# Substitutions in a minibinder directed at a RAMA domain-containing protein

Target, a RAMA domain-containing protein from Alphaproteobacteria: MLYSPNRRWRAKVRADGTLITDDFKGSIHQVGAHVQGAPACNGWQFWCVNVEGRLVPIDFLRQKLRAGMN

Starting binder, 93 residues: MSVKQIVDQARAVLEPVLKSPEGKFSSSILLSVLNDELQYGELEPLTIRLARRLVREFKILRSLTSPRARRRRVRRIRRILDRYEAEDEALNQ

Predicted complex (target, then binder):
Amino acid sequence: MLYSPNRRWRAKVRADGTLITDDFKGSIHQVGAHVQGAPACNGWQFWCVNVEGRLVPIDFLRQKLRAGMN
Amino acid sequence: MSVKQIVDQARAVLEPVLKSPEGKFSSSILLSVLNDELQYGELEPLTIRLARRLVREFKILRSLTSPRARRRRVRRIRRILDRYEAEDEALNQ
Repeated sequence: MLYSPNRRWRAKVRADGTLITDDFKGSIHQVGAHVQGAPACNGWQFWCVNVEGRLVPIDFLRQKLRAGMN
Repeated sequence: MSVKQIVDQARAVLEPVLKSPEGKFSSSILLSVLNDELQYGELEPLTIRLARRLVREFKILRSLTSPRARRRRVRRIRRILDRYEAEDEALNQ
């Protein structure tokens, strides 16, 4: 489950890395833009995962992958 | 991203994806990264081929319900990773 930074919106992560909220489905960018009613969104900086009660942007996880860290 | 980076990351999530929600989450993040790289990245041809193949293969793996089918797919993906790593090493000589 991913959350917006203010916890206002939630999205489930699909197997292929796309997100879904209610009936809307798309990339992390498209779903982020959709919930905000905006034309675009940087989903890496918008969506967060809950790690032991703290919200961590998923960009942190992407950076760990690119650096070869798990 | 390089072939080596992709291979290393795919290997790291390959077993966990079957065993835990954290592994499933990590594989989904990997696929999000690969899809972005394919759309916006400047990848070498071999890296493009690997990324496209892995997106397809992990999607199939996540759809399988039989433990036996899952193990066969894991072995298949591992062989794919080995082949691309070897081909990449040969090209960089």

The target site combines hydrophobic side chains (Leu2, Val13, Trp44, Leu61, Leu65), exposed backbone from Arg14 to Gly17, and the polar residues His29, Arg62 and Arg66. The starting binder meets it mainly through helix 2, flanked by helices 1 and 3. All structures, and all judgments of whether binding rises, falls or holds, are computed rather than measured. Each mutant is compared with the parent, the best design up to that point, and all substitutions are in the binder.

## 1. Leu30His, Leu31Pro and Asp36Lys

The Leu30His/Leu31Pro/Asp36Lys mutant is predicted to bind far more weakly than the parent. It yields no reliable pose and is discarded. In the parent's helix 2, Leu30 grazes target Leu65, Leu31 rests on target Asp16, and Asp36 hydrogen-bonds to target His29 and Trp44. Proline could distort the helix, and lysine cannot accept hydrogen bonds as aspartate does, but their effects cannot be separated.

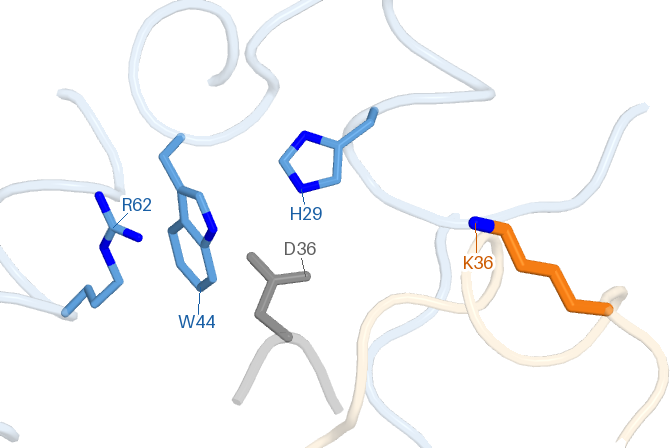
Asp36Lys overlaid on the parent's pose near target His29, Trp44 and Arg62, with the old side chain gray, the new one orange and target residues blue. Dashes in these pictures mark polar contacts in a single prediction; a bond that most other predictions lack is treated as absent in the text.

## 2. Gln9Met and Ser32Ala

Gln9Met with Ser32Ala is expected to improve binding, and this mutant becomes the parent. On helix 1, Met9 keeps the contact with target Leu65 and extends to Arg66. On helix 2, Ala32 gives up a hydrogen bond to the target Gly17 backbone but stays against Trp44. Binder Tyr40 gains target His29, while binder Phe25 loses much of its packing. Nonpolar side chains may suit these surfaces better, although neither substitution is tested alone.

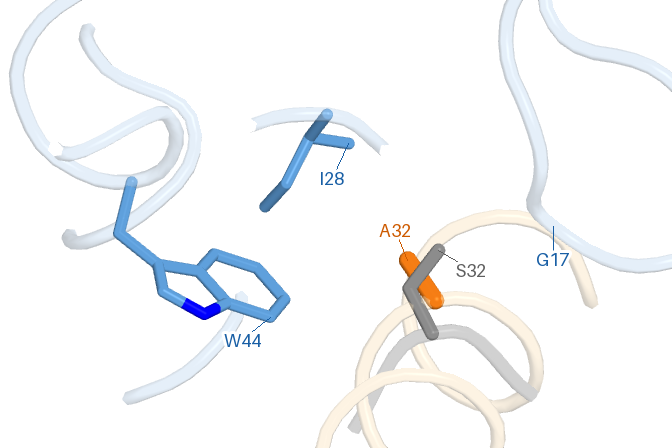
Ser32Ala beside target Gly17, Ile28 and Trp44.

## 3. Met9Leu and Glu37Thr

In the model, Met9Leu with Glu37Thr renders the binder much less adherent to the target. No dependable pose emerges, and both are dropped. The parent's Met9 lies against target Leu65 and Arg66, and its Glu37, on helix 2, only brushes Arg66. Branched leucine may fit less well than flexible methionine, while threonine removes a favorable charge and is a poorer helix former. Either could be responsible.

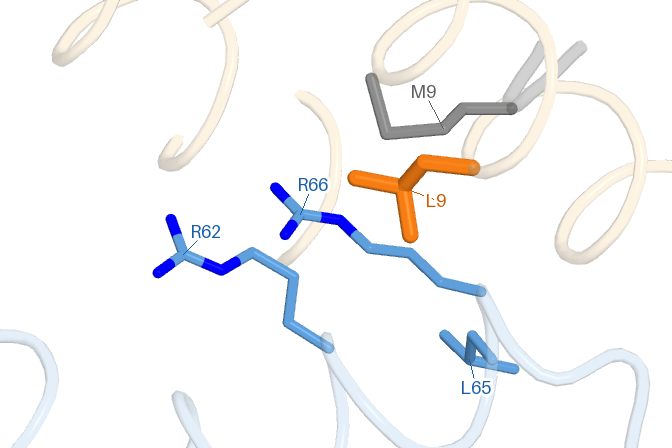
Met9Leu beside target Arg62, Leu65 and Arg66.

## 4. Ile29Ser

Ile29Ser is predicted to leave the binder far less able to bind, with no credible pose, and is rejected. In the parent, Ile29 projects from helix 2 onto target Ile58, Leu61 and Arg62. Serine is short and polar, so it probably leaves this largely hydrophobic patch unfilled. As the only substitution here, it marks binder position 29 as a likely anchor.

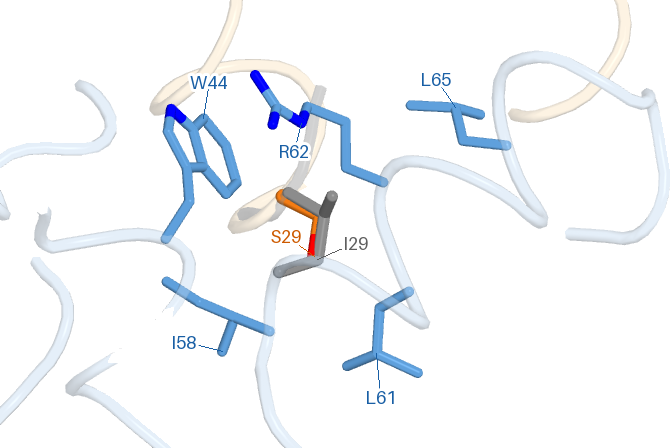
Ile29Ser overlaid on the parent's pose among target Trp44, Ile58, Leu61, Arg62 and Leu65.

## 5. Leu31Ile

Leu31Ile can be regarded as a predicted upgrade to binding and is carried forward. Both isomers pack against Asp16 in a target loop, so the local contact does not explain the gain. Elsewhere, binder Phe25 recovers target Leu2, Val13 and Leu61, while binder Ile29 loses Leu61 and Arg62, and binder Tyr40 leaves His29. Branching closer to the backbone may subtly reseat helix 2.

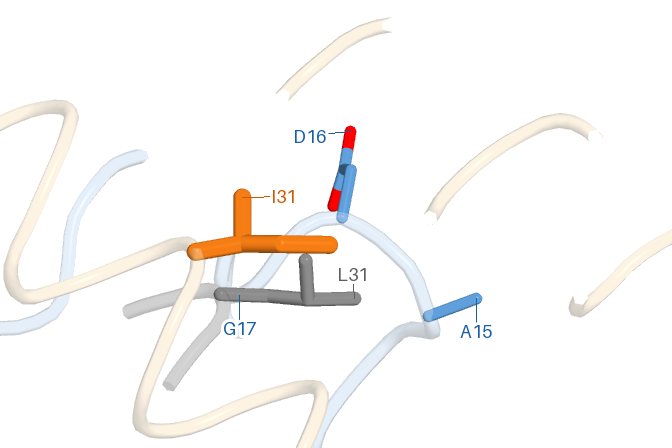
Leu31Ile beside target Ala15, Asp16 and Gly17.

## 6. Met9Tyr, Ala12Lys and Ser28Trp

The Met9Tyr/Ala12Lys/Ser28Trp mutant is dropped, as it is predicted to bind worse. On helix 1, Tyr9 trades target Leu65 for Met69, and Lys12 contacts target Gly68 in place of a backbone hydrogen bond to Asn70. Trp28 packs on target Leu2, Val13 and Ile58 but forfeits serine's hydrogen bond to the Arg14 backbone. Binder Phe25 loses target Val13, and binder Glu37 loses its salt bridge to Arg66. The new packing apparently does not repay these losses.

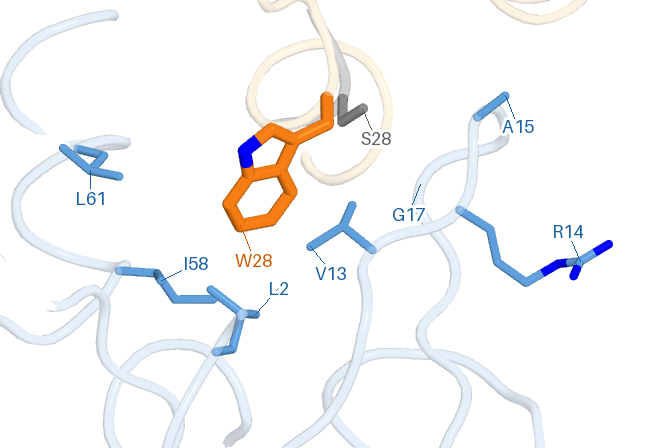
Ser28Trp near target Leu2, Val13, Arg14 and Ile58.

## 7. Pro16Tyr, Ile29Met and Val33Glu

The Pro16Tyr/Ile29Met/Val33Glu mutant is predicted to show much weaker binding, so the parent stands. Pro16, on helix 1, skims target Asn70, whereas Tyr16 has no lasting contact. Met29 adds target Ile58 to its Trp44 contact. Glu33 remains against target Trp44 and Arg62 and forms a salt bridge with Arg66, but binder Glu37 loses its own, and binder Ala12 loses its bond to Asn70. Partly burying a carboxylate beside tryptophan may be costly, although this is not tested separately.

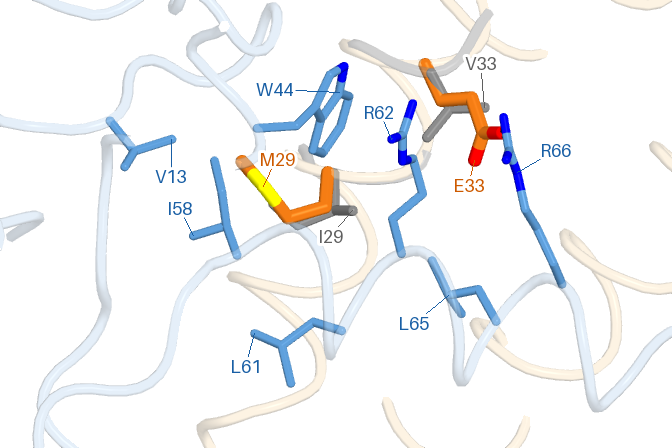
Val33Glu and Ile29Met near target Trp44, Ile58, Arg62 and Arg66.

## 8. Phe25Trp and Ile29Ser

Phe25Trp with Ile29Ser is expected to weaken binding severely. The mutant has no trustworthy pose and is set aside. The parent's Phe25, on helix 2, sits among target Leu2, Val13 and Leu61, and its Ile29 rests on Trp44. Tryptophan might crowd the phenylalanine site, but Ile29Ser alone was already very damaging, so little can be concluded about position 25.

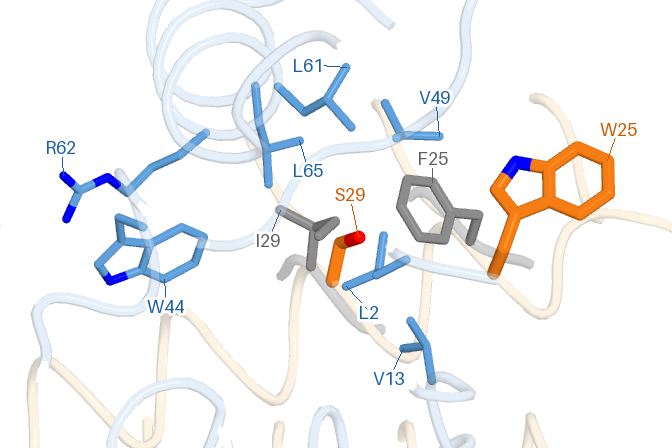
Ile29Ser and Phe25Trp overlaid on the parent's pose near target Leu2, Val13, Trp44 and Leu61.

## 9. Ser26Ala, Ile29Met and Val33Ile

Together, Ser26Ala, Ile29Met and Val33Ile render the modelled binder more adherent, and this mutant becomes the parent. Residue 26 stays marginal, now grazing target Leu61 and Leu65. Met29 reaches beyond target Trp44 to Ile58 and Leu61, and Ile33 adds Leu65 to its contacts with Trp44 and Arg62. Binder Met1 gains target Arg66 and binder Ser28 bonds to the Ala15 backbone, although Ala12 releases Asn70. Fuller hydrophobic packing along helix 2 plausibly explains the combined gain.

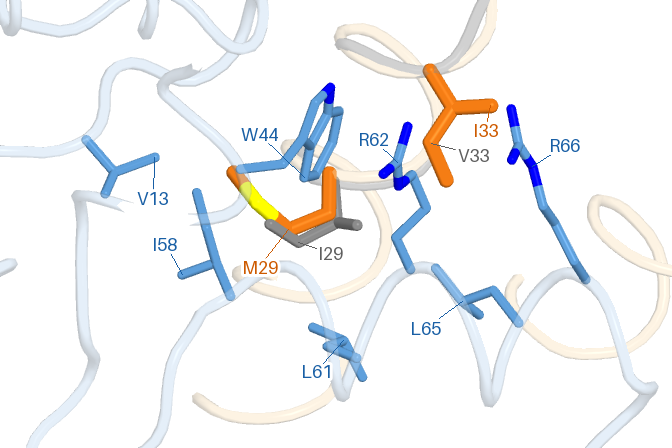
Ile29Met and Val33Ile among target Trp44, Ile58, Leu61, Arg62 and Leu65.

## 10. Ala32Phe and Arg62Val

Ala32Phe with Arg62Val is predicted to leave the binder much less able to bind, and neither is kept. Beyond alanine's contact with target Trp44, Phe32 also meets Val13, Gly17 and Ile28. On binder helix 3, Val62 touches target Ala15 as arginine did, and Lys59 gains a bond to the Asp16 backbone. However, binder Ser28 loses its bond to target Arg14, Phe25 loses Val13, and Met1 loses Arg66. The ring may wedge helix 2 out of position, although Arg62Val could also contribute.

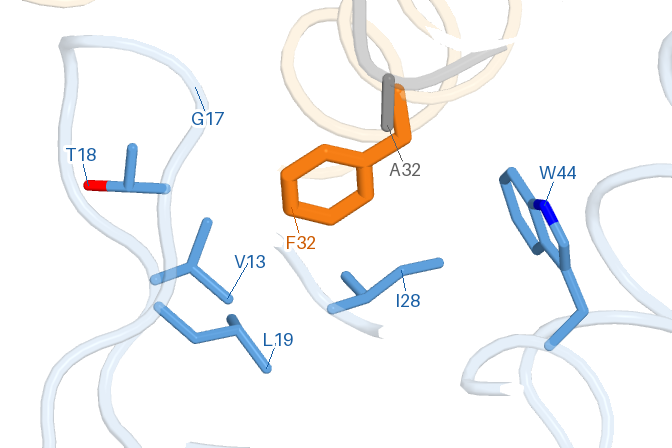
Ala32Phe near target Val13, Gly17, Ile28 and Trp44.

## 11. Met29Ile

Met29Ile is best viewed as neutral for predicted binding, and the parent is retained. Isoleucine keeps target Trp44 and exchanges Ile58 and Leu61 for Leu65, while binder Met1 leaves Arg66. Either sizeable aliphatic side chain seems to serve here, which suggests that methionine was not essential to the gain in mutant 9.

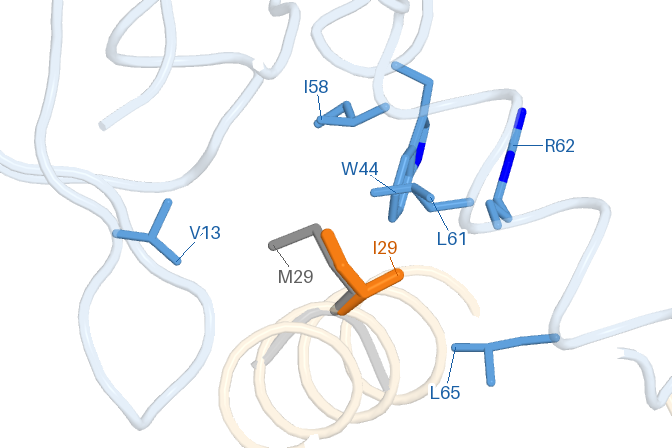
Met29Ile among target Trp44, Ile58, Leu61 and Leu65.

## 12. Ser28Gln

The Ser28Gln mutant is dropped, being predicted to bind far worse. Serine hydrogen-bonds to the backbone of target Arg14 and Ala15. Glutamine bonds instead to that of Val13 and Arg14 and packs against Val13 and Ala15, while binder Phe25 loses Val13. The same Phe25 contact disappeared in the mutant carrying Trp28, so longer side chains here may interfere with the neighboring ring even when they bond well themselves.

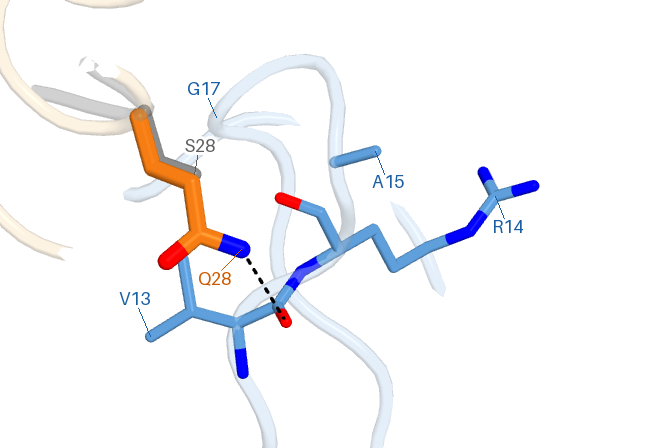
Ser28Gln beside target Val13, Arg14, Ala15 and Gly17.

## 13. Asp8Asn, Ala26Asn and Met29Ile

The Asp8Asn/Ala26Asn/Met29Ile mutant is predicted to bind on par with the parent, which stays in place. Residue 8, on helix 1, has no persistent target contact in either form. Asn26 gains a hydrogen bond to target Asn70, Ile29 covers target Trp44, Ile58, Leu61 and Leu65, and binder Ala32 picks up Gly17. The new bond may be worth little because water competes for polar groups at the edge of an interface.

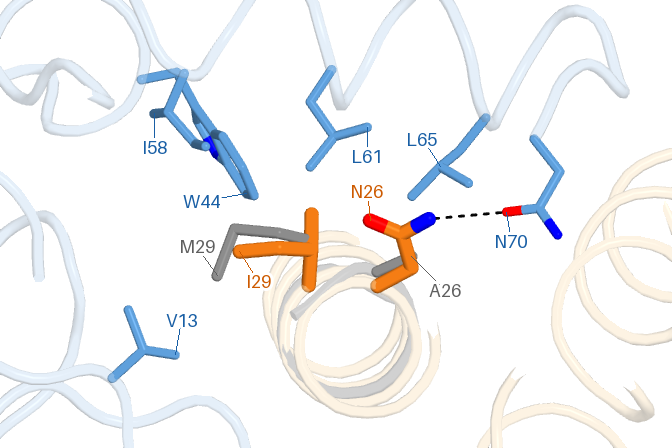
Met29Ile and Ala26Asn near target Trp44, Ile58, Leu61, Leu65 and Asn70.

## 14. Met29Gly and Ile33Thr

Met29Gly with Ile33Thr is expected to weaken binding sharply and is rejected. The parent's two side chains cover target Trp44, Ile58, Leu61, Arg62 and Leu65. The mutant adopts a different pose, with Gly29 skimming target Ala40, Cys41 and Asn42, and Thr33 resting on target His29. Glycine removes the hydrophobic anchor and destabilizes helices. By analogy with Ile29Ser it is the likelier cause, although threonine may add to the damage.

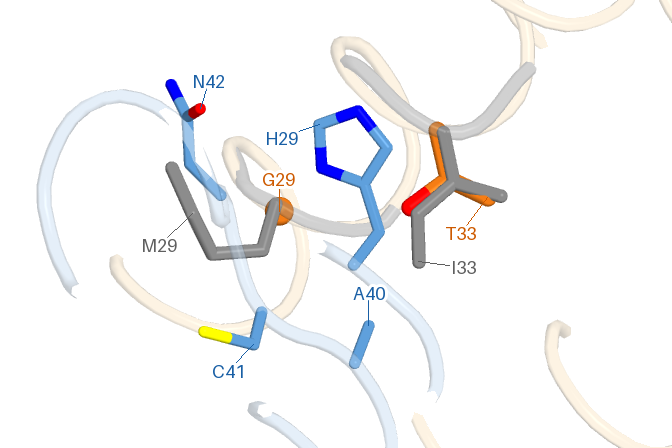
Met29Gly and Ile33Thr with the parent overlaid on the new pose, near target His29, Ala40, Cys41 and Asn42.

## 15. Lys24Glu

In the model, Lys24Glu renders the binder no more or less adherent, and it is not adopted. Although it lies next to Phe25 on helix 2, residue 24 makes no sustained target contact as either lysine or glutamate. That probably explains why its charge can be reversed without evident cost.

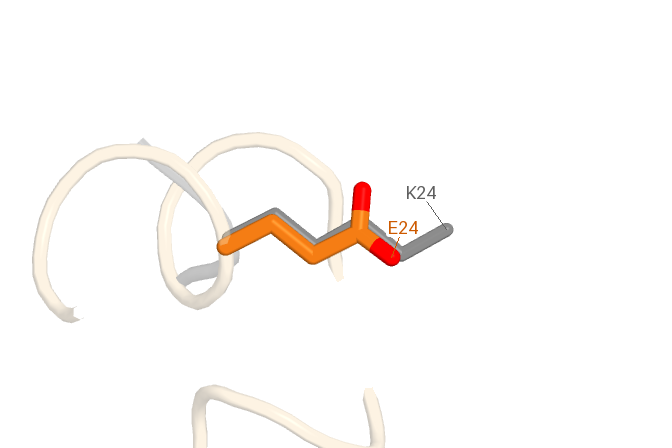
Lys24Glu, with no target residue close enough to be drawn.

## 16. Ala12Ser, Ile33Ser and Lys59Val

The Ala12Ser/Ile33Ser/Lys59Val mutant is predicted to be about as able to bind as the parent, which is retained. Ser12 leaves target Met69 and only grazes Leu65. Ser33 keeps target Trp44 and Arg62 but loses Leu65, and Val59 contacts target Asp16 as lysine did. Binder Ala32 gains target Gly17, while Met1 loses Arg66. Position 33 thus seems more tolerant of a small polar residue than position 29, unless the accompanying substitutions compensate.

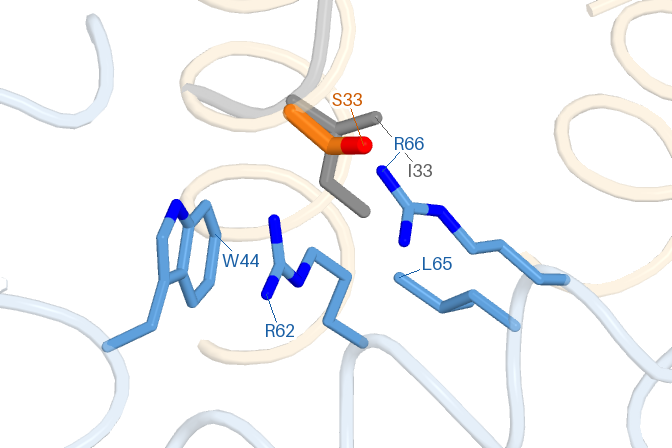
Ile33Ser beside target Trp44, Arg62, Leu65 and Arg66.

## The best design

Mutant 9 is the best overall and is predicted to bind far better than the starting binder, through a confidently modelled interface. It carries Gln9Met, Ser26Ala, Ile29Met, Leu31Ile, Ser32Ala and Val33Ile.

Final sequence: MSVKQIVDMARAVLEPVLKSPEGKFASSMLIAILNDELQYGELEPLTIRLARRLVREFKILRSLTSPRARRRRVRRIRRILDRYEAEDEALNQ

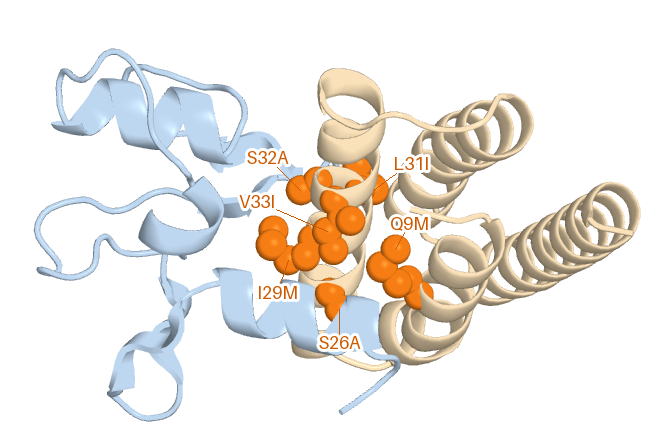
The final complex, with the target pale blue, the binder pale orange and side chains that differ from the start shown as orange spheres.

## What the target asks of a binder

The predictions favor a helix that lays hydrophobic side chains across target Trp44, Ile58, Leu61 and Leu65. Binder position 29 is the clearest anchor and needs a substantial nonpolar residue such as methionine or isoleucine. Phe25 covers target Leu2, Val13 and Leu61, and isoleucine is preferred to leucine at binder position 31, against target Asp16. The best design also uses Met9 and Ile33 around target Leu65, although position 33 can accept serine.

Small residues are favored where the helix runs close to the target, with Ser28 bonding to the backbone of target Arg14 and Ala15, and Ala32 lying against Trp44. Acidic residues complete the interface: binder Asp36 bonds to target His29 and Trp44, and binder Glu37 pairs with Arg66. Neither is varied alone. Binder positions 8 and 24 appear permissive.

The predictions argue most directly against serine at binder position 29 and glutamine at 28. Evidence from combined substitutions also discourages glycine at 29, aromatic bulk at 28 or 32, glutamate at 33, proline within helix 2, and removal of the acids at 36 and 37. Added contacts are no guarantee of better predicted binding, particularly when they cost existing ones.